Side-chain replacements in a minibinder against a bacterial cupin domain-containing protein

The target was a bacterial cupin domain-containing protein.

Target sequence: MKITRFSTTSEGVSRFSEVEIPTLNERKDAEGHVLRLSNAYASPSVLFAELPEGMSQDWHNAPARQIVVVLSGTLEVEVADKQTLRWGPGGAFLADDVTGKGHLTRSIGGPVRVMFAPLPPNFDITKWM

Starting binder sequence: SKYERELLEMRDEAYSIFFDVLSRSKKISIKELKEKLEEMKKLGDKFPEEGEGFYNSLKNILERKEEAEQ

Predicted structure:
């Protein structure tokens, strides 16, 4: 399962990359349908937010390495060199720029509903690379 | 337990302060941002492993604003 990550480079700026969440745990139902699961990951808390229409956050860092899921609306993130990405409903990404310049965040065309799920402090990101 | 409830309350407060600053990040004054940073510092001293990220993010916002007004 591939998602976008943004993280801090050696130059101290945020950049986009891709990570893959491994789904190697297979389960079959009684009819032989295959369910593919990731490992279970702990999260210390889950937060839901409703971001207003026209929200424009100035440069800031992720407060922790965290999964963000867009539930409704369109969320935009800008990193270094004006590079941007947008996510609609069902979009997910890993916010991982806990140091450095950080990123900009915007609501596009209306309010945005999101879920934040921090990963554990000892999470090994190399397993997703 | 009492400790688990206190931890949840501190997380709630940390997110509240953090999103309050972010929602007003272009408009918030340096004076008010320093006050919010002090609130986050006091809070983070009670749960240092999680509070550090919130504090550092607000501190970086403050530093950028101070540089822009220099």

Every structure here was predicted, and every binding outcome was inferred from those structures rather than measured.

The first variant, R64→K in binder helix 3, was about as good a predicted binder as the start, which remained the incumbent. Arginine had rested against target W59 and K101, whereas lysine hydrogen-bonded to the K101 backbone. Binder Y15 gained a hydrogen bond to target Q66, while binder S25, K26 and I61 lost contacts, so the changes may have offset one another.

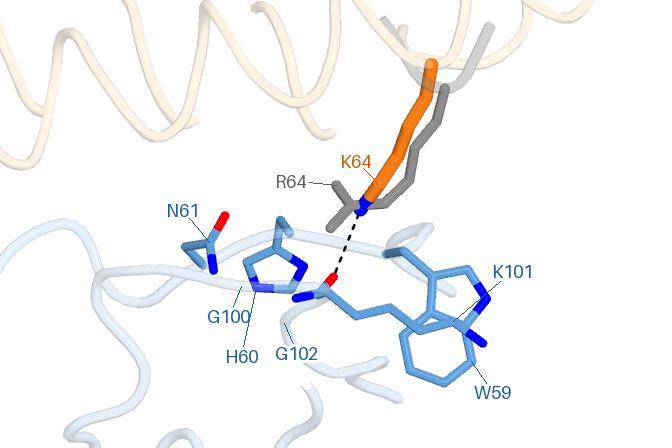
R64→K beside target W59 and K101, with the old side chain gray, the new one orange and target residues blue. Throughout, dashed lines are the polar contacts of just the one model drawn; the text goes by what most predictions agree on, which may be fewer bonds.

K26→L, in helix 1, brought a large predicted loss. Lysine had hydrogen-bonded to target S56, and the leucine variant could not be placed reliably on the target. Leucine cannot make that bond, but the preceding variant had shed it at no net cost, so this contact alone did not explain the loss.

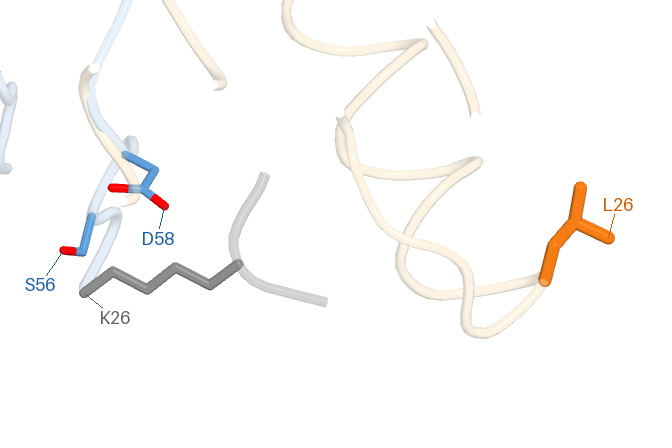
K26→L near target S56 and D58, overlaid on the incumbent's pose.

With L22→K in helix 1, the design became a far poorer predicted binder. Leucine had lain against target Q57 and H60, and no dependable complex emerged with lysine. Although those target residues are polar, a charge may have been costly in a partly covered site.

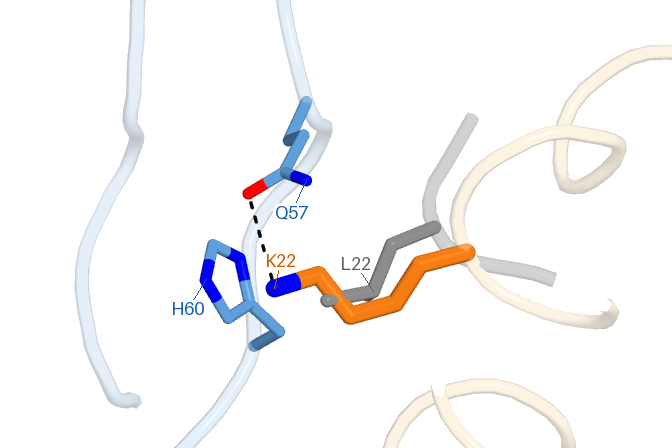
L22→K beside target Q57 and H60.

Pairing L22→F with R64→K produced a large predicted loss. The binding geometry became uncertain, so nothing definite replaced the contacts of leucine with target Q57 and H60 or arginine with target W59 and K101. Since R64→K alone had been neutral, the likelier cause was phenylalanine, perhaps too bulky for leucine's space.

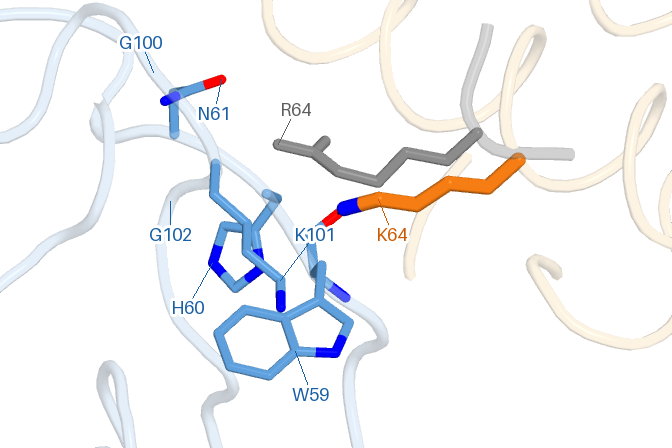
R64→K among target W59, H60, N61 and K101.

S25→Y in helix 1 and G53→N in helix 3 together made a poorer predicted binder. Serine had hydrogen-bonded to the backbone of target D58, and glycine had only grazed target P63. The variant had no well-defined placement. Both replacements added bulk, but their effects could not be separated.

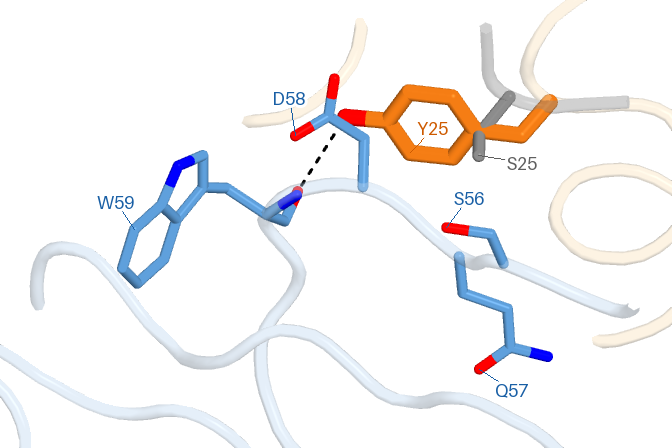
S25→Y alongside target S56, Q57, D58 and W59.

The helix 1 pair Y15→Q and K26→L gave a predicted loss. It removed the aromatic ring that had met target L47 and the amine that had bonded to target S56, and the modelled complex was unreliable. The contacts did not show why the loss was smaller than with K26→L alone.

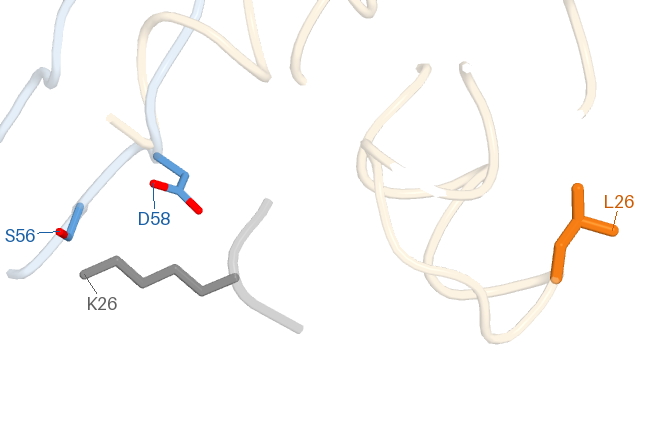
K26→L superimposed on the incumbent's pose, with target S56 and D58.

S25→Q yielded a large predicted gain, and this variant became the incumbent. Where serine had bonded only to the backbone of target D58, glutamine bonded to the backbones of target D58 and W59 and also lay against D58. Its longer reach and its amide, which can both donate and accept hydrogen bonds, probably suited this loop. Elsewhere, binder L8 met target S45, binder Y15 bonded to target Q66, and binder F54 formed a backbone-to-backbone hydrogen bond with target P63. Binder K26 and I61 lost their respective contacts with target S56 and H60.

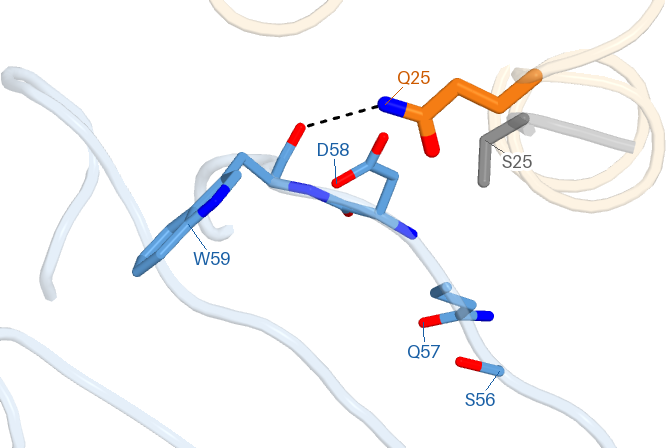
S25→Q alongside target S56, Q57, D58 and W59.

Combining G53→I and S57→G in helix 3 gave a much poorer predicted binder than the new incumbent. Binder G53 had sat at the edge of target P63, and binder S57 had bonded to the backbone of target N61. The variant lacked a credible docked arrangement. Isoleucine may have crowded the target loop, or the new glycine may have loosened the helix.

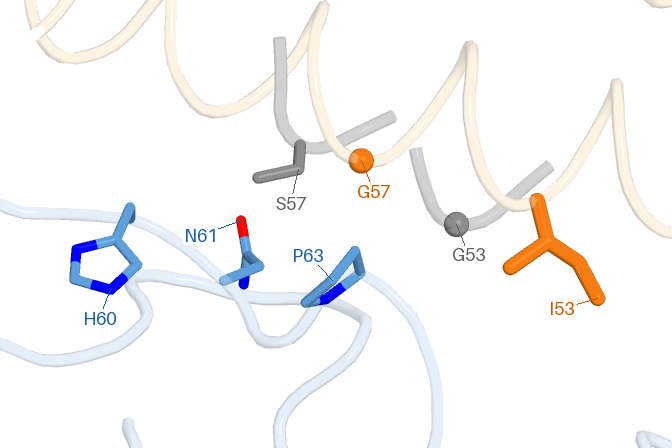
G53→I and S57→G near target H60, N61 and P63, overlaid on the incumbent's pose.

E49→D with S57→A, both in helix 3, made a better predicted binder, and both were carried forward. The shorter aspartate kept glutamate's contact with target P121. Alanine gave up serine's bond to the target N61 backbone and only brushed target N61 and P63. These contacts did not explain the gain, although alanine's preference for helices may have contributed.

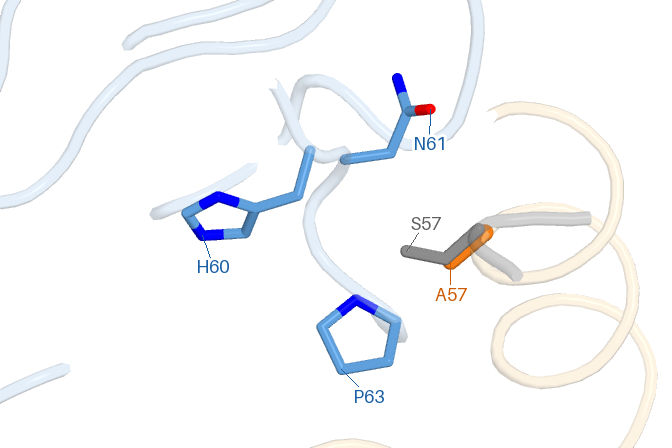
S57→A beside target H60, N61 and P63.

L8→E in helix 1 and F54→Y in helix 3 led to a large predicted loss. Leucine had touched target S45, and phenylalanine had lain against target P63 while bonding to it through the backbone. No trustworthy complex was obtained. Both replacements put polar groups at packing sites, and either could have been costly to shield from water.

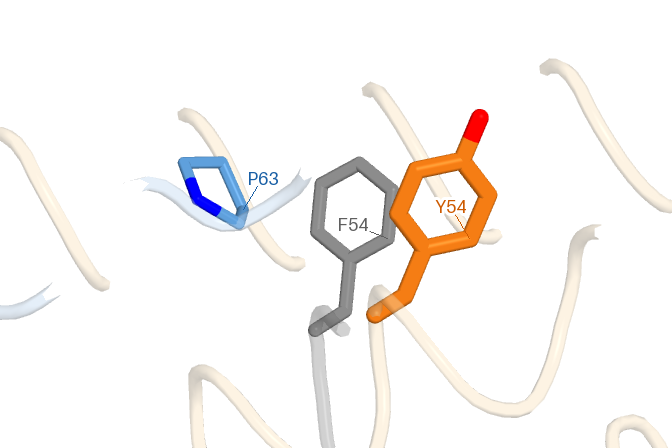
F54→Y near target P63, superimposed on the incumbent's pose.

F18→M in helix 1, together with G53→N, left predicted binding about level, and neither was kept. Methionine made slighter contact with target P63 than phenylalanine had, while asparagine settled against target P63 and V98, reaching further than glycine. Binder I61 also regained target H60. Better packing in one place may have balanced weaker packing in another.

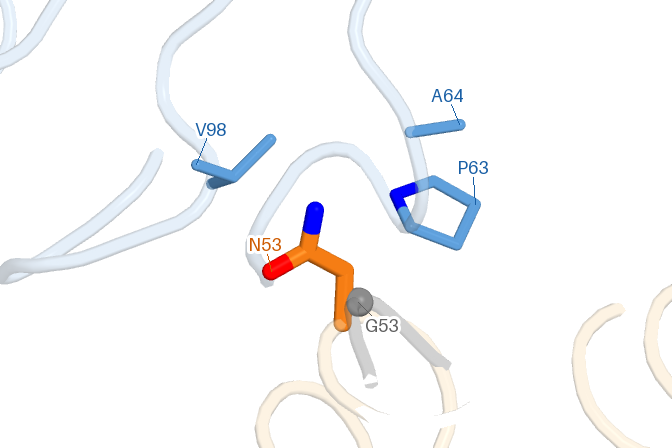
G53→N beside target P63, A64 and V98.

R11→Y in helix 1 and G53→D delivered a predicted gain, and the pair entered the incumbent. Arginine had contacted only target P44, whereas tyrosine spread across target P44, S45 and P118, and aspartate reached target V98. Binder L7, Y15 and F19 also picked up contacts with target P44, P118 and L47, respectively. Aromatic rings often sit well against prolines, which may have helped, but neither replacement was tested alone.

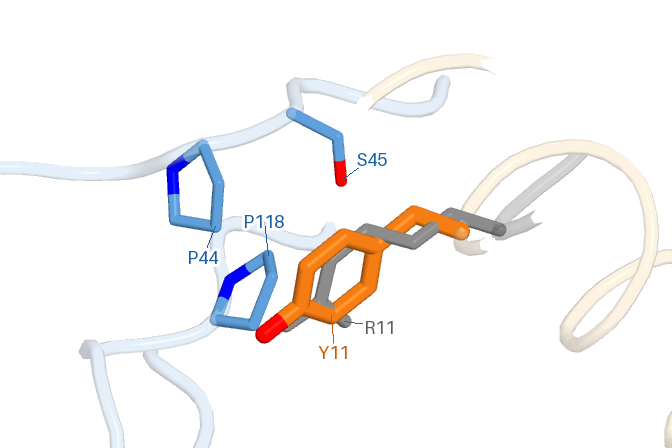
R11→Y beside target P44, S45 and P118.

The variant carrying D49→A and R64→E was a far poorer predicted binder. Alanine lost aspartate's contact with target P121. Arginine had lain against target W59 and K101 and bonded to the K101 backbone, but glutamate scarcely reached K101. Binder L22 also lost target Q57, though binder N60 and I61 added packing. Unlike arginine or lysine, glutamate cannot donate a hydrogen bond to a backbone carbonyl, which may account for part of the loss.

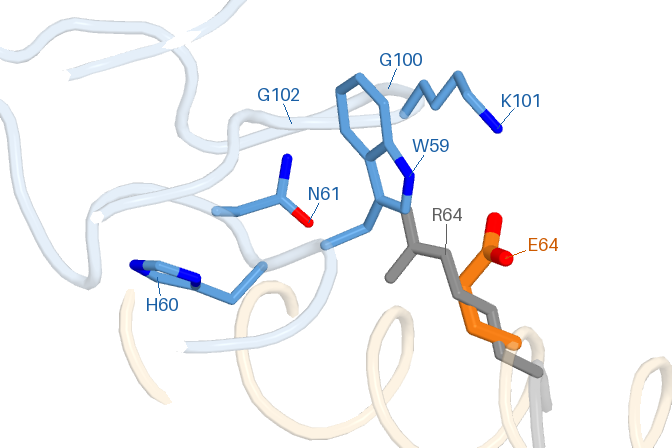
R64→E among target W59, H60, N61 and K101.

A57→L plus N60→H in helix 3 resulted in a large predicted loss. In the incumbent, alanine had fitted against target P63 and asparagine had hydrogen-bonded to target N61. The variant's position on the target was unresolved, possibly because one or both larger side chains kept the helix from approaching this loop.

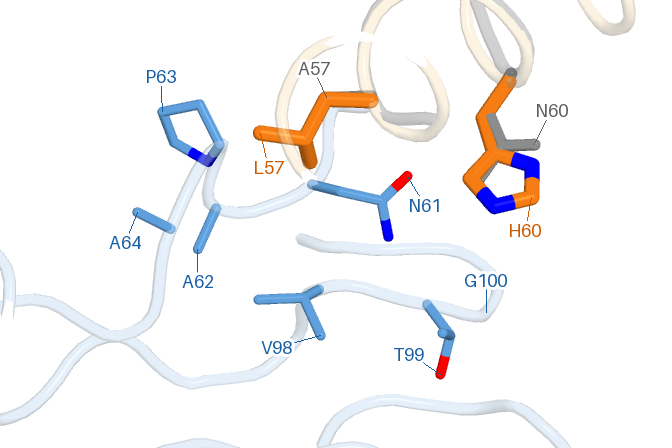
A57→L and N60→H near target N61, P63 and V98, overlaid on the incumbent's pose.

Q25→Y and F54→W made the design a much poorer predicted binder. Tyrosine preserved glutamine's contact with target D58 and its bond to the target W59 backbone. Tryptophan, however, only skimmed target P63, losing phenylalanine's backbone bond there and its packing against target P63 and A64. Binder Y15 shifted its packing from target P118 to Q66. This pattern pointed to the larger ring at position 54, although that replacement was not isolated.

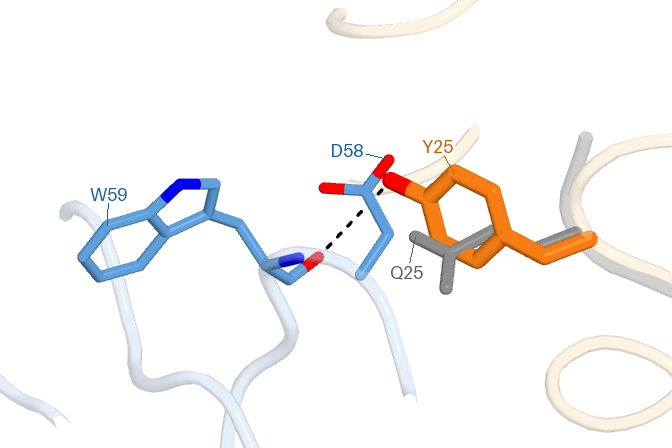
Q25→Y beside target D58 and W59.

With F18→H and the helix 3 replacement I61→Q, predicted binding was essentially unchanged, and the incumbent stayed. Histidine lay against target P63 as phenylalanine had. Glutamine bonded to the target W59 backbone, where isoleucine had made only glancing contact with target W59 and H60. Binder A57 lost its packing against target P63, perhaps cancelling any benefit.

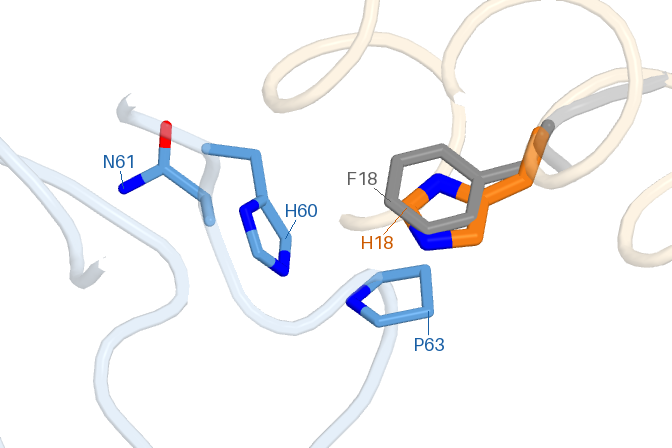
F18→H beside target H60, N61 and P63.

The best design overall carried R11→Y, S25→Q, E49→D, G53→D and S57→A. It was a far better predicted binder than the start, with a confidently modelled interface.

Final binder sequence: SKYERELLEMYDEAYSIFFDVLSRQKKISIKELKEKLEEMKKLGDKFPDEGEDFYNALKNILERKEEAEQ

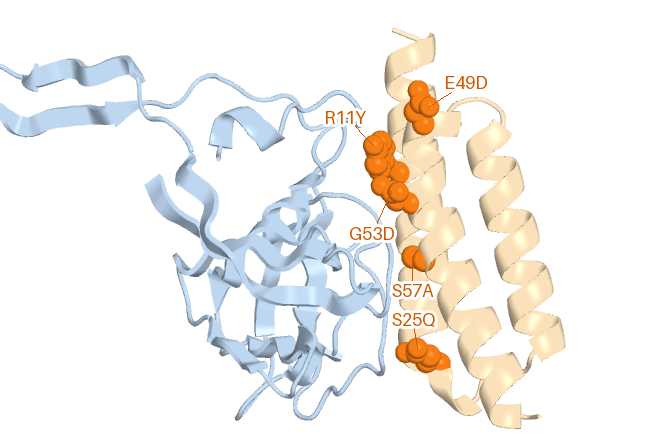
The whole final complex, with the target pale blue, the binder pale orange and side chains that differ from the start as orange spheres.

On binder helix 1, the predictions favored broad packing alongside a polar link to the target backbone. Binder L7, L8 and Y11 covered the patch formed by target P44, S45 and P118, while binder Y15 and F19 reached the target strands at L47, Q66 and F116. Leucine was preferred at binder position 22. Glutamine at 25, against target D58 and W59, was the only replacement to give a predicted gain alone.

On helix 3, the predictions favored compact side chains around binder F54, which lay against target P63 and A64. The preferred set had aspartates at binder positions 49 and 53, alanine at 57, asparagine at 60 and a long hydrogen-bond donor at 64, where lysine had matched arginine. Binder positions 18 and 61 appeared more tolerant.

The predictions disfavored lysine, and probably phenylalanine, at binder position 22, as well as leucine at 26. On the weaker evidence of paired replacements, they also argued against larger rings at 54, glycine or leucine at 57, isoleucine at 53, histidine at 60, alanine at 49 and glutamate at 8 or 64.